Scientist: An exposed aromatic ring on a sheet, surrounded by charged side chains, asks a binder to cover a greasy patch while satisfying the charges around it. That is the problem posed by this lipoyl-binding domain-containing protein from Lacticaseibacillus, and we start with an 83-residue minibinder.

Target: MADFWQRNDDKEVTLGLSADAQEKFGAIKFVDLPVVGTTLTVGETFMAVEAEKAVLDLESPVTGEVIAVNTAASEAPALLNSAQQSDNWVVTVKSA

Starting binder: SNKSKISLLEAAKKMLEALKEAGKDVDKVIEIFEKIMEETEISGVMLKVFEKIKKEKKKDKEEAQRLLESFAKNLFEVALEQQ

Folding the sequences together gives this model.
Amino acid sequence: MADFWQRNDDKEVTLGLSADAQEKFGAIKFVDLPVVGTTLTVGETFMAVEAEKAVLDLESPVTGEVIAVNTAASEAPALLNSAQQSDNWVVTVKSA
Amino acid sequence: SNKSKISLLEAAKKMLEALKEAGKDVDKVIEIFEKIMEETEISGVMLKVFEKIKKEKKKDKEEAQRLLESFAKNLFEVALEQQ
């Protein structure tokens, strides 16, 4: 079961919370996101959520450098429960 | 060792009051939040979020203030749901 949708645009991949993840987690109250410049490695923890139904670390599905972060979600974690990918994205990663 | 622990709801109320009393003095708000968090059981995720807010203060105090306000509000919501 994939926790993230992925959108590829050339050498950039944007990750966001899948509908399955949103249903599994419920309303998200706290989210810890990486900073720009962080190196993600596939299978390693890169973010964490505290939500109604779950408190857990999430592993990256990709390897690369974080070039953008949805910082609005740090202030308003409920954005990650939106159906809109423009709201529920978390990071954009540049692959090698 | 820890002294007596307060409930998550009492912690959230104290944080909201600290924001009202300290106003825009971000350093004072952070100091008070740290003391409150020592008196209550908060999650590892909440702690990670708070540590990032402290780092944000070094770059942008106005953003750190907004994040502290959001932190206290979200903690209050979690505490209400646990009642």
């Amino acid at each position: 079961m994939a926790d993230f949708w992925q959108r590829n645009d050339d050498k950039e991949v944007t990750l966001g919370l899948s509908a399955d993840a949103q249903e599994k987690f419920g309303a998200i109250k706290f989210v810890d996101l990486p900073v720009v410049g962080t190196t993600l490695t596939v299978g390693e923890t890169f973010m964490a959520v505290e939500a109604e139904k779950a408190v857990l670390d999430l592993e990256s599905p990709v390897t690369g450098e974080v070039i953008a972060v949805n910082t609005a979600a740090s202030e308003a974690p409920a954005l990650l429960n939106s159906a809109q990918q423009s709201d529920n994205w978390v990071v954009t990663v540049k692959s090698a | 060792s820890n002294k007596s622990k307060i409930s998550l709801l009492e912690a959230a109320k104290k944080m909201l009051e600290a924001l009202k009393e300290a106003g825009k003095d971000v350093d004072k708000v952070i100091e008070i939040f740290e003391k409150i968090m020592e008196e209550t059981e908060i999650s590892g995720v909440m702690l990670k979020v708070f540590e990032k807010i402290k780092k944000e203060k070094k770059k942008d105090k106005e953003e750190a203030q907004r994040l502290l306000e959001s932190f206290a509000k979200n903690l209050f919501e979690v505490a209400l749901e646990q009642q």

Colleague: The structures and changes in binding all come from computation, not measurement. The binder lays helices 3 and 4 across the target's Phe30. Nearby on the target are Lys29 and the acidic Asp32, Glu50, Asp57 and Glu75. Each round mutates the binder and is judged against the working design, the best so far.

Scientist: What happens with Met46 to His and Lys48 to Ile, both in helix 3?

Colleague: Predicted affinity decreases sharply. Met46 lies against the target's Phe30 and Glu50, while Lys48 packs on its Asp32 and forms a salt bridge with its Asp57. The variant has no reliable pose, so lost packing and lost charge are only possible causes.

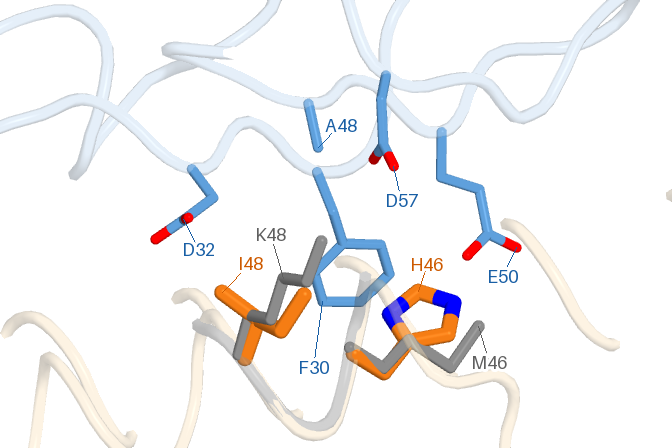
Met46 to His and Lys48 to Ile on the earlier pose, with old side chains gray, new ones orange, and target residues including Phe30, Glu50 and Asp57 blue. Dashes in these pictures mark polar contacts in a single prediction; only those that persist from model to model count as bonds in the text.

Scientist: And Glu77 to Arg, in helix 4?

Colleague: That is predicted to be harmful. Glu77 forms a salt bridge with the target's Lys29, whereas Arg hydrogen-bonds to the backbone of the target's Glu75, and packing shifts along both helices. The new bond apparently cannot replace the charge pair.

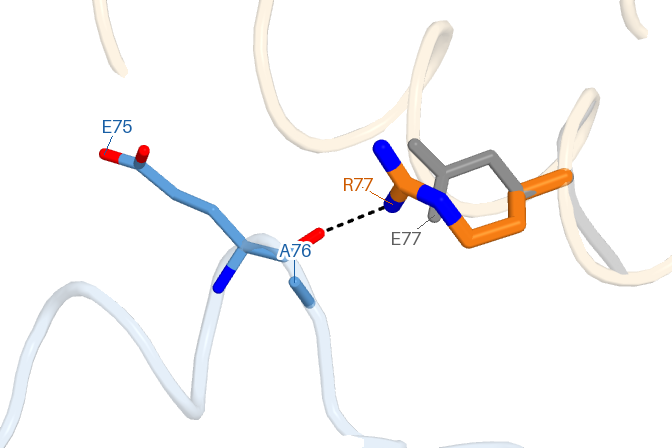
Glu77 to Arg near target Glu75 and Ala76, with the old binder laid onto the new pose.

Scientist: What about Lys48 to Ile with Leu75 to Phe, in helix 4?

Colleague: The variant is predicted to bind far more weakly. Ile still rests on the target's Asp32, but has no charge to pair with its Asp57. Phe, like Leu, only grazes the target's Phe30, and some packing elsewhere disappears. I suspect the lost salt bridge, though neither mutation is isolated.

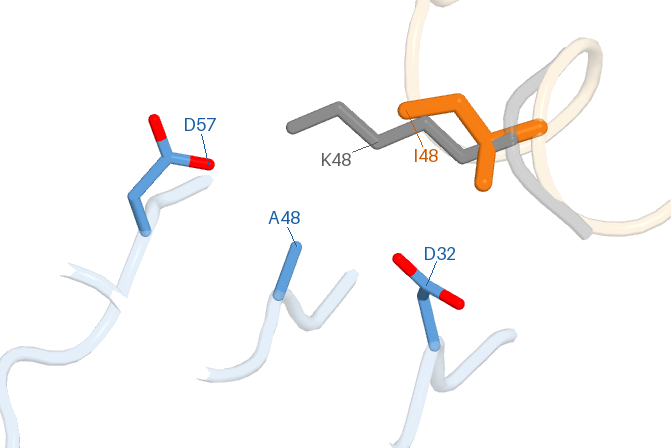
Lys48 to Ile beside target Asp32, Ala48 and Asp57.

Scientist: Suppose Val49 goes to Ile in helix 3, and Glu81 to Arg in helix 4?

Colleague: Together they are predicted to be very harmful. Val49 sits on the target's Phe30 and Asp32, and Glu81 pairs with its Lys29, though close to its like-charged Glu52. Extra bulk or reversed charge could be responsible, but the new placement is too uncertain to say.

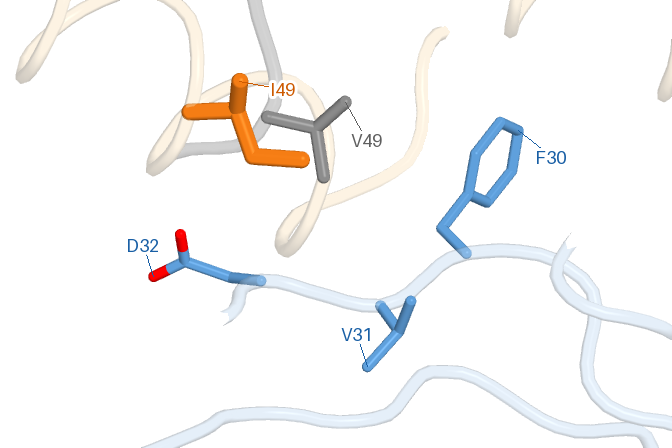
Val49 to Ile beside target Phe30, Val31 and Asp32.

Scientist: How do Arg66 to Lys and Glu81 to Trp fare, both in helix 4?

Colleague: Predicted affinity decreases steeply, and no trustworthy pose emerges. Arg66 packs against the target's Glu75. Lys keeps that positive charge, whereas Trp cannot make Glu81's salt bridge to the target's Lys29, which may be the greater loss.

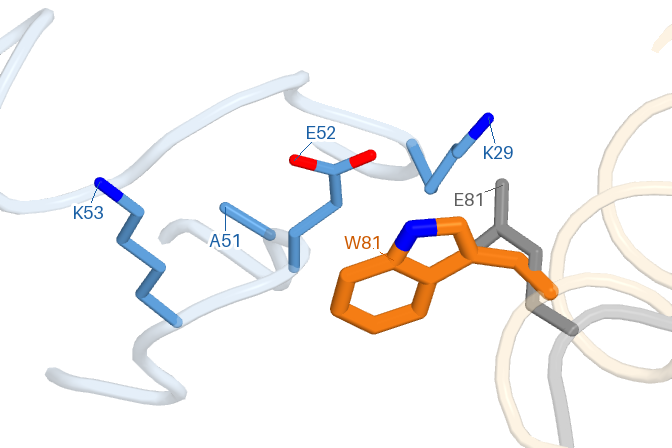
Glu81 to Trp on the earlier pose, near target Lys29 and Glu52.

Scientist: And Lys48 to Met with Arg66 to Gln?

Colleague: Much weaker binding is predicted. Both mutations remove a positive charge facing target acids, Asp32 and Asp57 for the first and Glu75 for the second. That plausibly costs attraction, although the variant's contacts cannot be read with confidence.

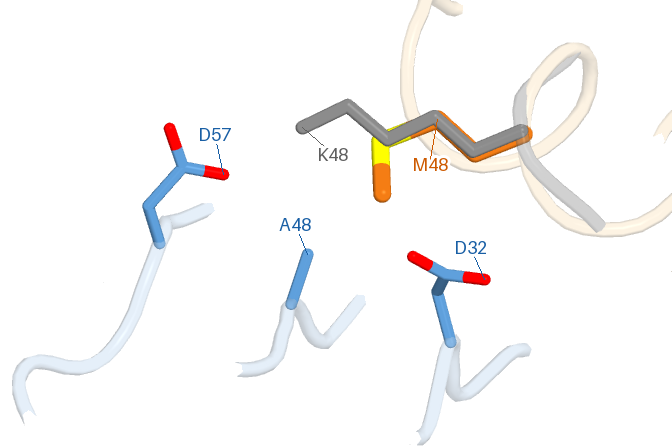
Lys48 to Met on the earlier pose, near target Asp32 and Asp57.

Scientist: What of Met46 to Gln with Lys48 to Arg?

Colleague: This pair is predicted to be strongly harmful, and its placement is unresolved. Arg preserves the charge facing the target's Asp57, while Gln puts a polar amide where Met covers the target's Phe30. The latter seems the likelier problem, but this round cannot separate them.

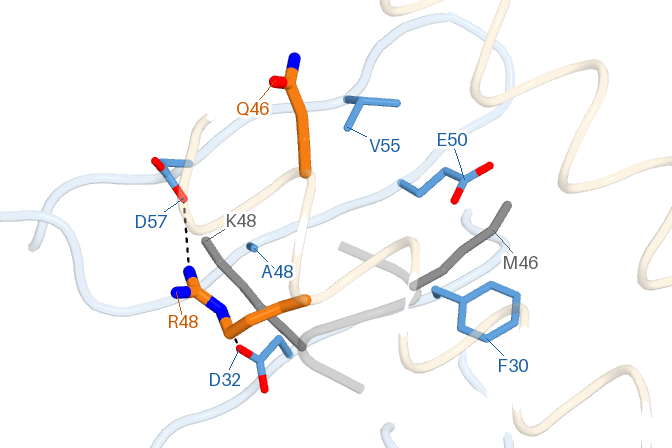
Met46 to Gln and Lys48 to Arg near target Phe30, Asp32, Glu50 and Asp57.

Scientist: What follows from Ser43 to Glu, in the loop before helix 3, with Val49 to Met?

Colleague: A large decrease in predicted affinity. Ser43 hydrogen-bonds to the target's Glu50, so Glu would bring acid against acid. Met is also longer than the Val resting on the target's Phe30. Without a dependable pose, either remains suspect.

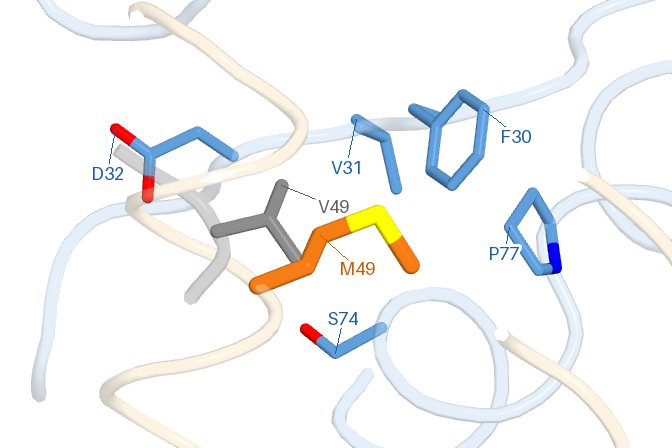
Val49 to Met near target Phe30, Val31 and Asp32.

Scientist: How about Leu67 to Val and Glu77 to Trp, in helix 4?

Colleague: The binder is predicted to bind much more weakly, with no settled arrangement. Leu67 packs on the target's Glu75, and Val is shorter and less comfortable in a helix. Trp gives up the charge pair with the target's Lys29. Both could contribute.

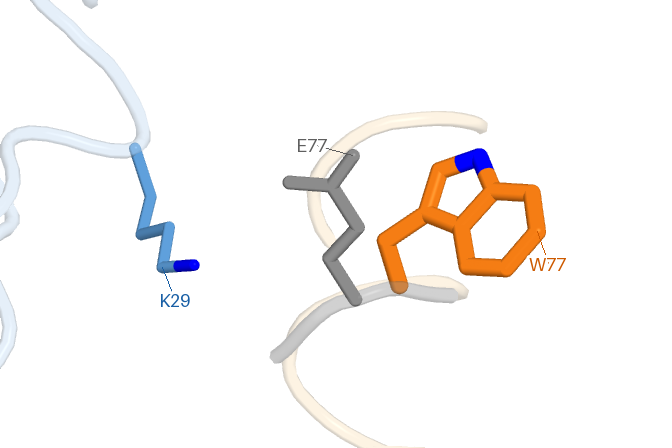
Glu77 to Trp beside target Lys29.

Scientist: What does Met46 to Phe do alone?

Colleague: It is predicted to be very harmful. Met fits against the target's Phe30 and Glu50, and the Phe variant finds no convincing pose. Being hydrophobic is apparently insufficient here. A flexible chain may fit where a rigid ring cannot.

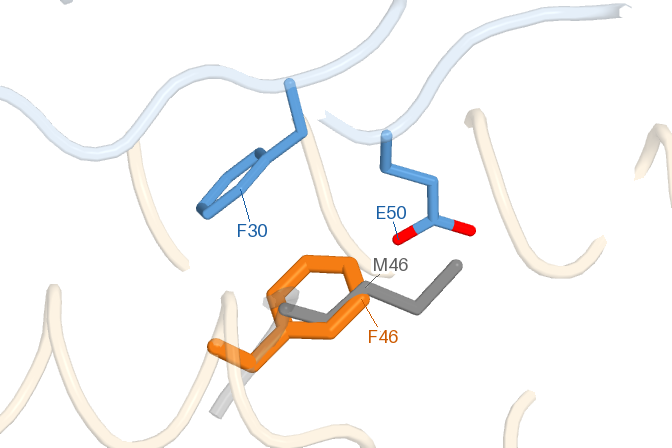
Met46 to Phe beside target Phe30 and Glu50.

Scientist: And Glu77 to Gln by itself?

Colleague: Predicted affinity decreases greatly. Gln nearly matches Glu in shape but lacks the charge, which points to the salt bridge with the target's Lys29. The pose is unreliable, and the contacts don't explain why Gln fares worse than Arg.

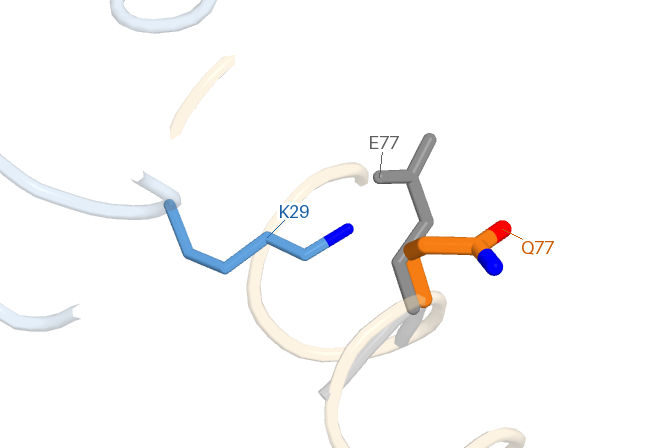
Glu77 to Gln on the earlier pose, beside target Lys29.

Scientist: What about Val45 to Phe, in helix 3, with Leu75 to Ala?

Colleague: The combination is predicted to bind far more weakly. Val45 nestles among the target's Phe30, Ala48, Val49 and Glu50, where a ring may be too large. Leu75 only skims the target's Phe30, but Ala might loosen the binder's own packing. No clear pose distinguishes these explanations.

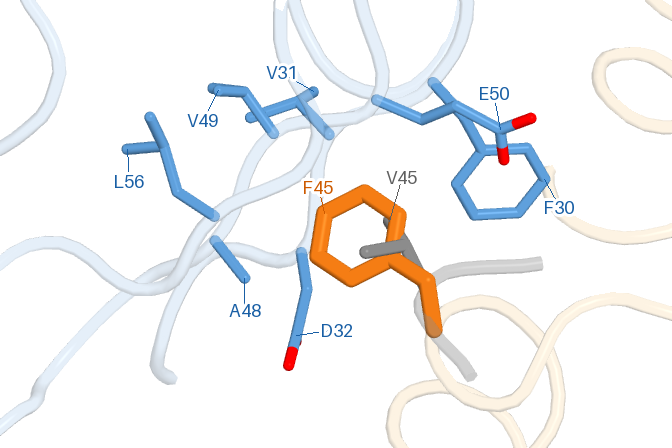
Val45 to Phe among target Phe30, Ala48, Val49 and Glu50.

Scientist: And Val45 to Leu with Glu77 to Ala?

Colleague: They are predicted to be harmful. Leu keeps Val's packing partners, while Ala touches the target's Lys29 without a salt bridge. The binder's Lys48 gains a bridge to the target's Asp32, apparently too little compensation. The missing acid is the likelier cause, and the working design is still the starting sequence.

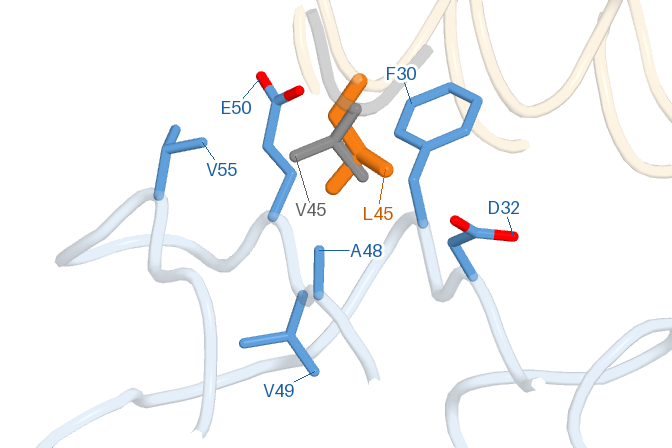
Val45 to Leu among target Phe30, Ala48, Val49 and Glu50.

Scientist: How do Ser43 to Thr and Asn74 to Ser, in helix 4, turn out?

Colleague: Predicted affinity increases. Thr keeps the hydrogen bond to the target's Glu50 and adds packing against it, plausibly through its extra methyl group. Ser, like Asn, bonds to the backbone of the target's Lys29 and touches its Phe30. The binder's Glu63 also settles against the target's Glu75. The credit cannot be divided, and both mutations enter the working design.

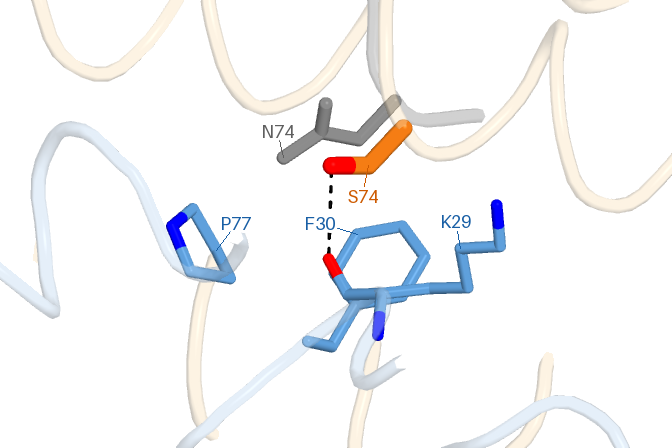
Asn74 to Ser near target Lys29, Phe30 and Pro77.

Scientist: What happens with Glu63 to Arg, in helix 4?

Colleague: The binder is predicted to bind much more tightly. Glu63 holds a negative charge close to the target's Glu75. Arg keeps the packing, forms a salt bridge with that acid and hydrogen-bonds to the backbone of the target's Thr71. Turning repulsion into attraction probably explains the gain, and Arg63 is carried forward.

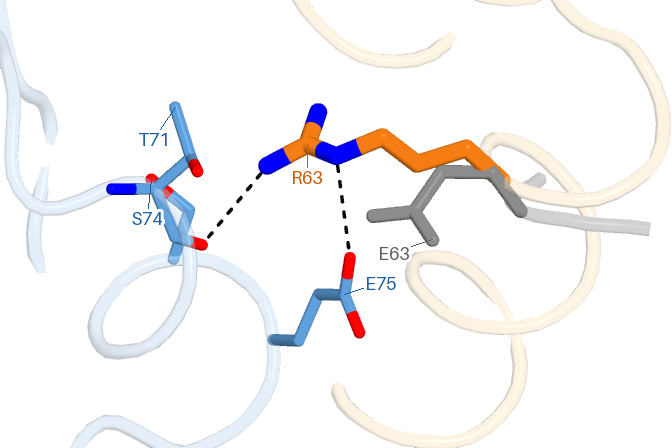
Glu63 to Arg near target Thr71, Ser74 and Glu75.

Scientist: And if Arg63 then goes to Gln?

Colleague: Predicted affinity decreases. Gln hydrogen-bonds to the target's Glu75, but the salt bridge, the packing and the bond to its Thr71 are gone. This suggests that Arg does more than relieve repulsion, and it stays.

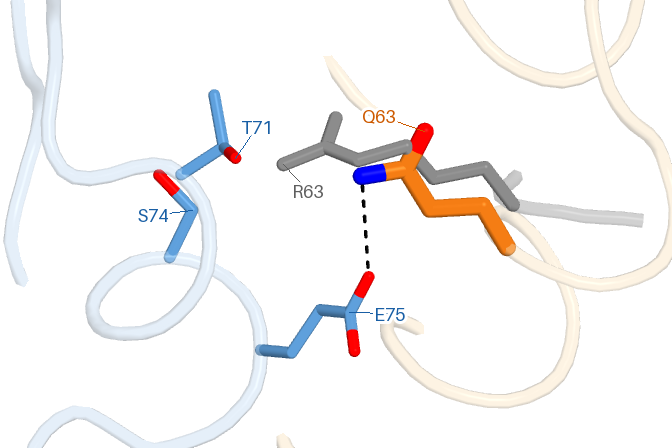
Arg63 to Gln near target Thr71, Ser74 and Glu75.

Scientist: What about Leu75 to Phe with Gln82 to Arg, near the end of helix 4?

Colleague: The pair is predicted to be helpful. Gln82 has no lasting target contact, whereas Arg reaches a salt bridge with the target's Glu50. Phe packs on the target's Phe30, as Leu does by now, and the binder's Ser70 loses its packing on the target's Glu75. The new bridge may be the source, but it isn't isolated. Both mutations join the working design, so Phe75 is acceptable here despite its earlier result alongside Ile48.

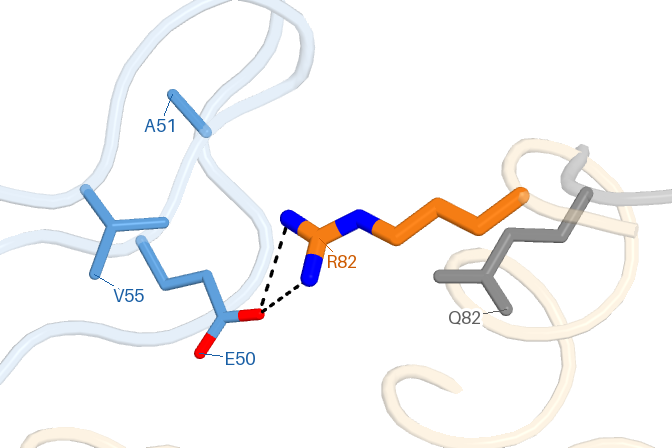
Gln82 to Arg near target Glu50, Ala51 and Val55.

Scientist: How about Lys48 to Arg with Phe76 to Leu, in helix 4?

Colleague: They are predicted to be harmless, with no clear gain, so neither is kept. Arg keeps the salt bridge to the target's Asp57 and turns packing on its Asp32 into another bridge. Binder position 76 has no steady target contact either way. Elsewhere, the binder's Ser70 regains packing while its Val45 loses touch with the target's Phe30. Either basic side chain seems to suit position 48, which casts more suspicion on Gln46 in the earlier pairing.

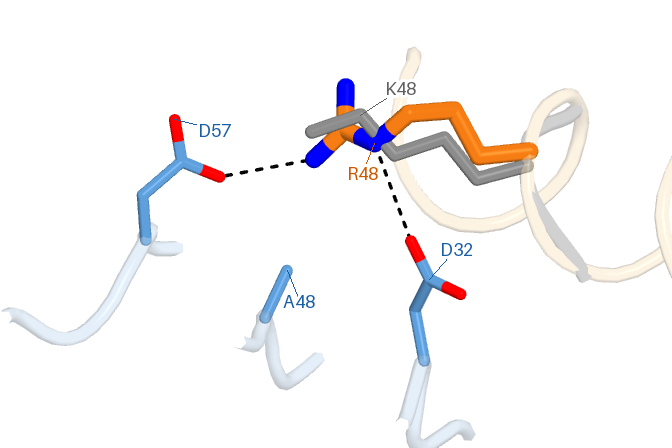
Lys48 to Arg beside target Asp32 and Asp57.

Scientist: And Leu16 to Lys, in helix 1?

Colleague: Predicted affinity is essentially unchanged. Neither side chain makes a persistent contact with the target, which probably explains the indifference. The working design keeps Leu16.

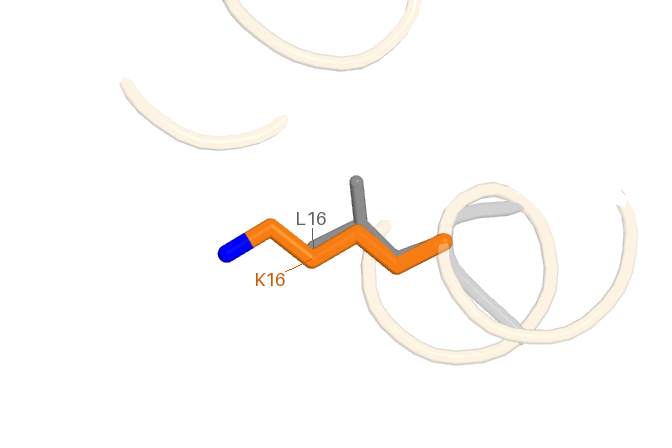
Leu16 to Lys, with no target residue close enough to draw.

Scientist: Which design comes out best overall?

Colleague: The one carrying Ser43 to Thr, Glu63 to Arg, Asn74 to Ser, Leu75 to Phe and Gln82 to Arg. It has a confidently modelled interface and is predicted to bind far more tightly than the start.

Final binder: SNKSKISLLEAAKKMLEALKEAGKDVDKVIEIFEKIMEETEITGVMLKVFEKIKKEKKKDKERAQRLLESFAKSFFEVALERQ

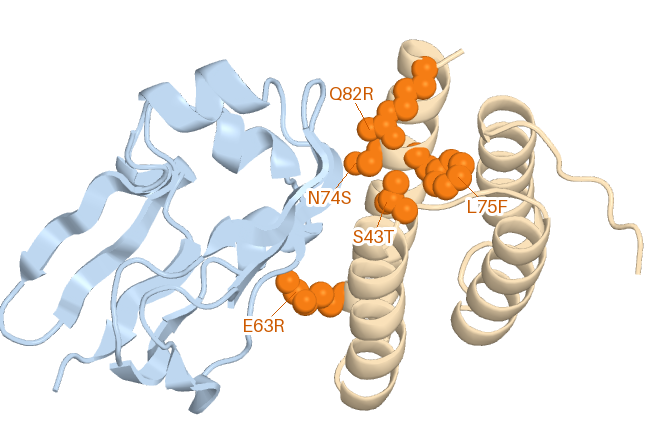
The final complex, with the target pale blue, the binder pale orange and the side chains that differ from the start as orange spheres.

Scientist: So what does this target want from a binder?

Colleague: The predictions favor a closely fitted hydrophobic cover for the target's Phe30, supplied by the binder's Val45, Met46, Val49, Phe71 and Phe75. They also favor small hydroxyl side chains that make hydrogen bonds: binder Thr43 to the target's Glu50, and binder Ser74 to the backbone of its Lys29.

Around that center, they favor matched charges. The clearest cases are binder Arg63 facing the target's Glu75 and binder Glu77 facing its Lys29, with binder Glu81 sharing that lysine. Lys or Arg at binder position 48 suits the target's Asp32 and Asp57, and binder Arg82 suits its Glu50, though the evidence for both comes from paired mutations.

What to avoid is an acid at binder position 63, loss of the acid at 77, and a rigid ring at 46. Less certainly, the predictions argue against a ring at 45, more bulk at 49, and removing the charge at 48 or 81.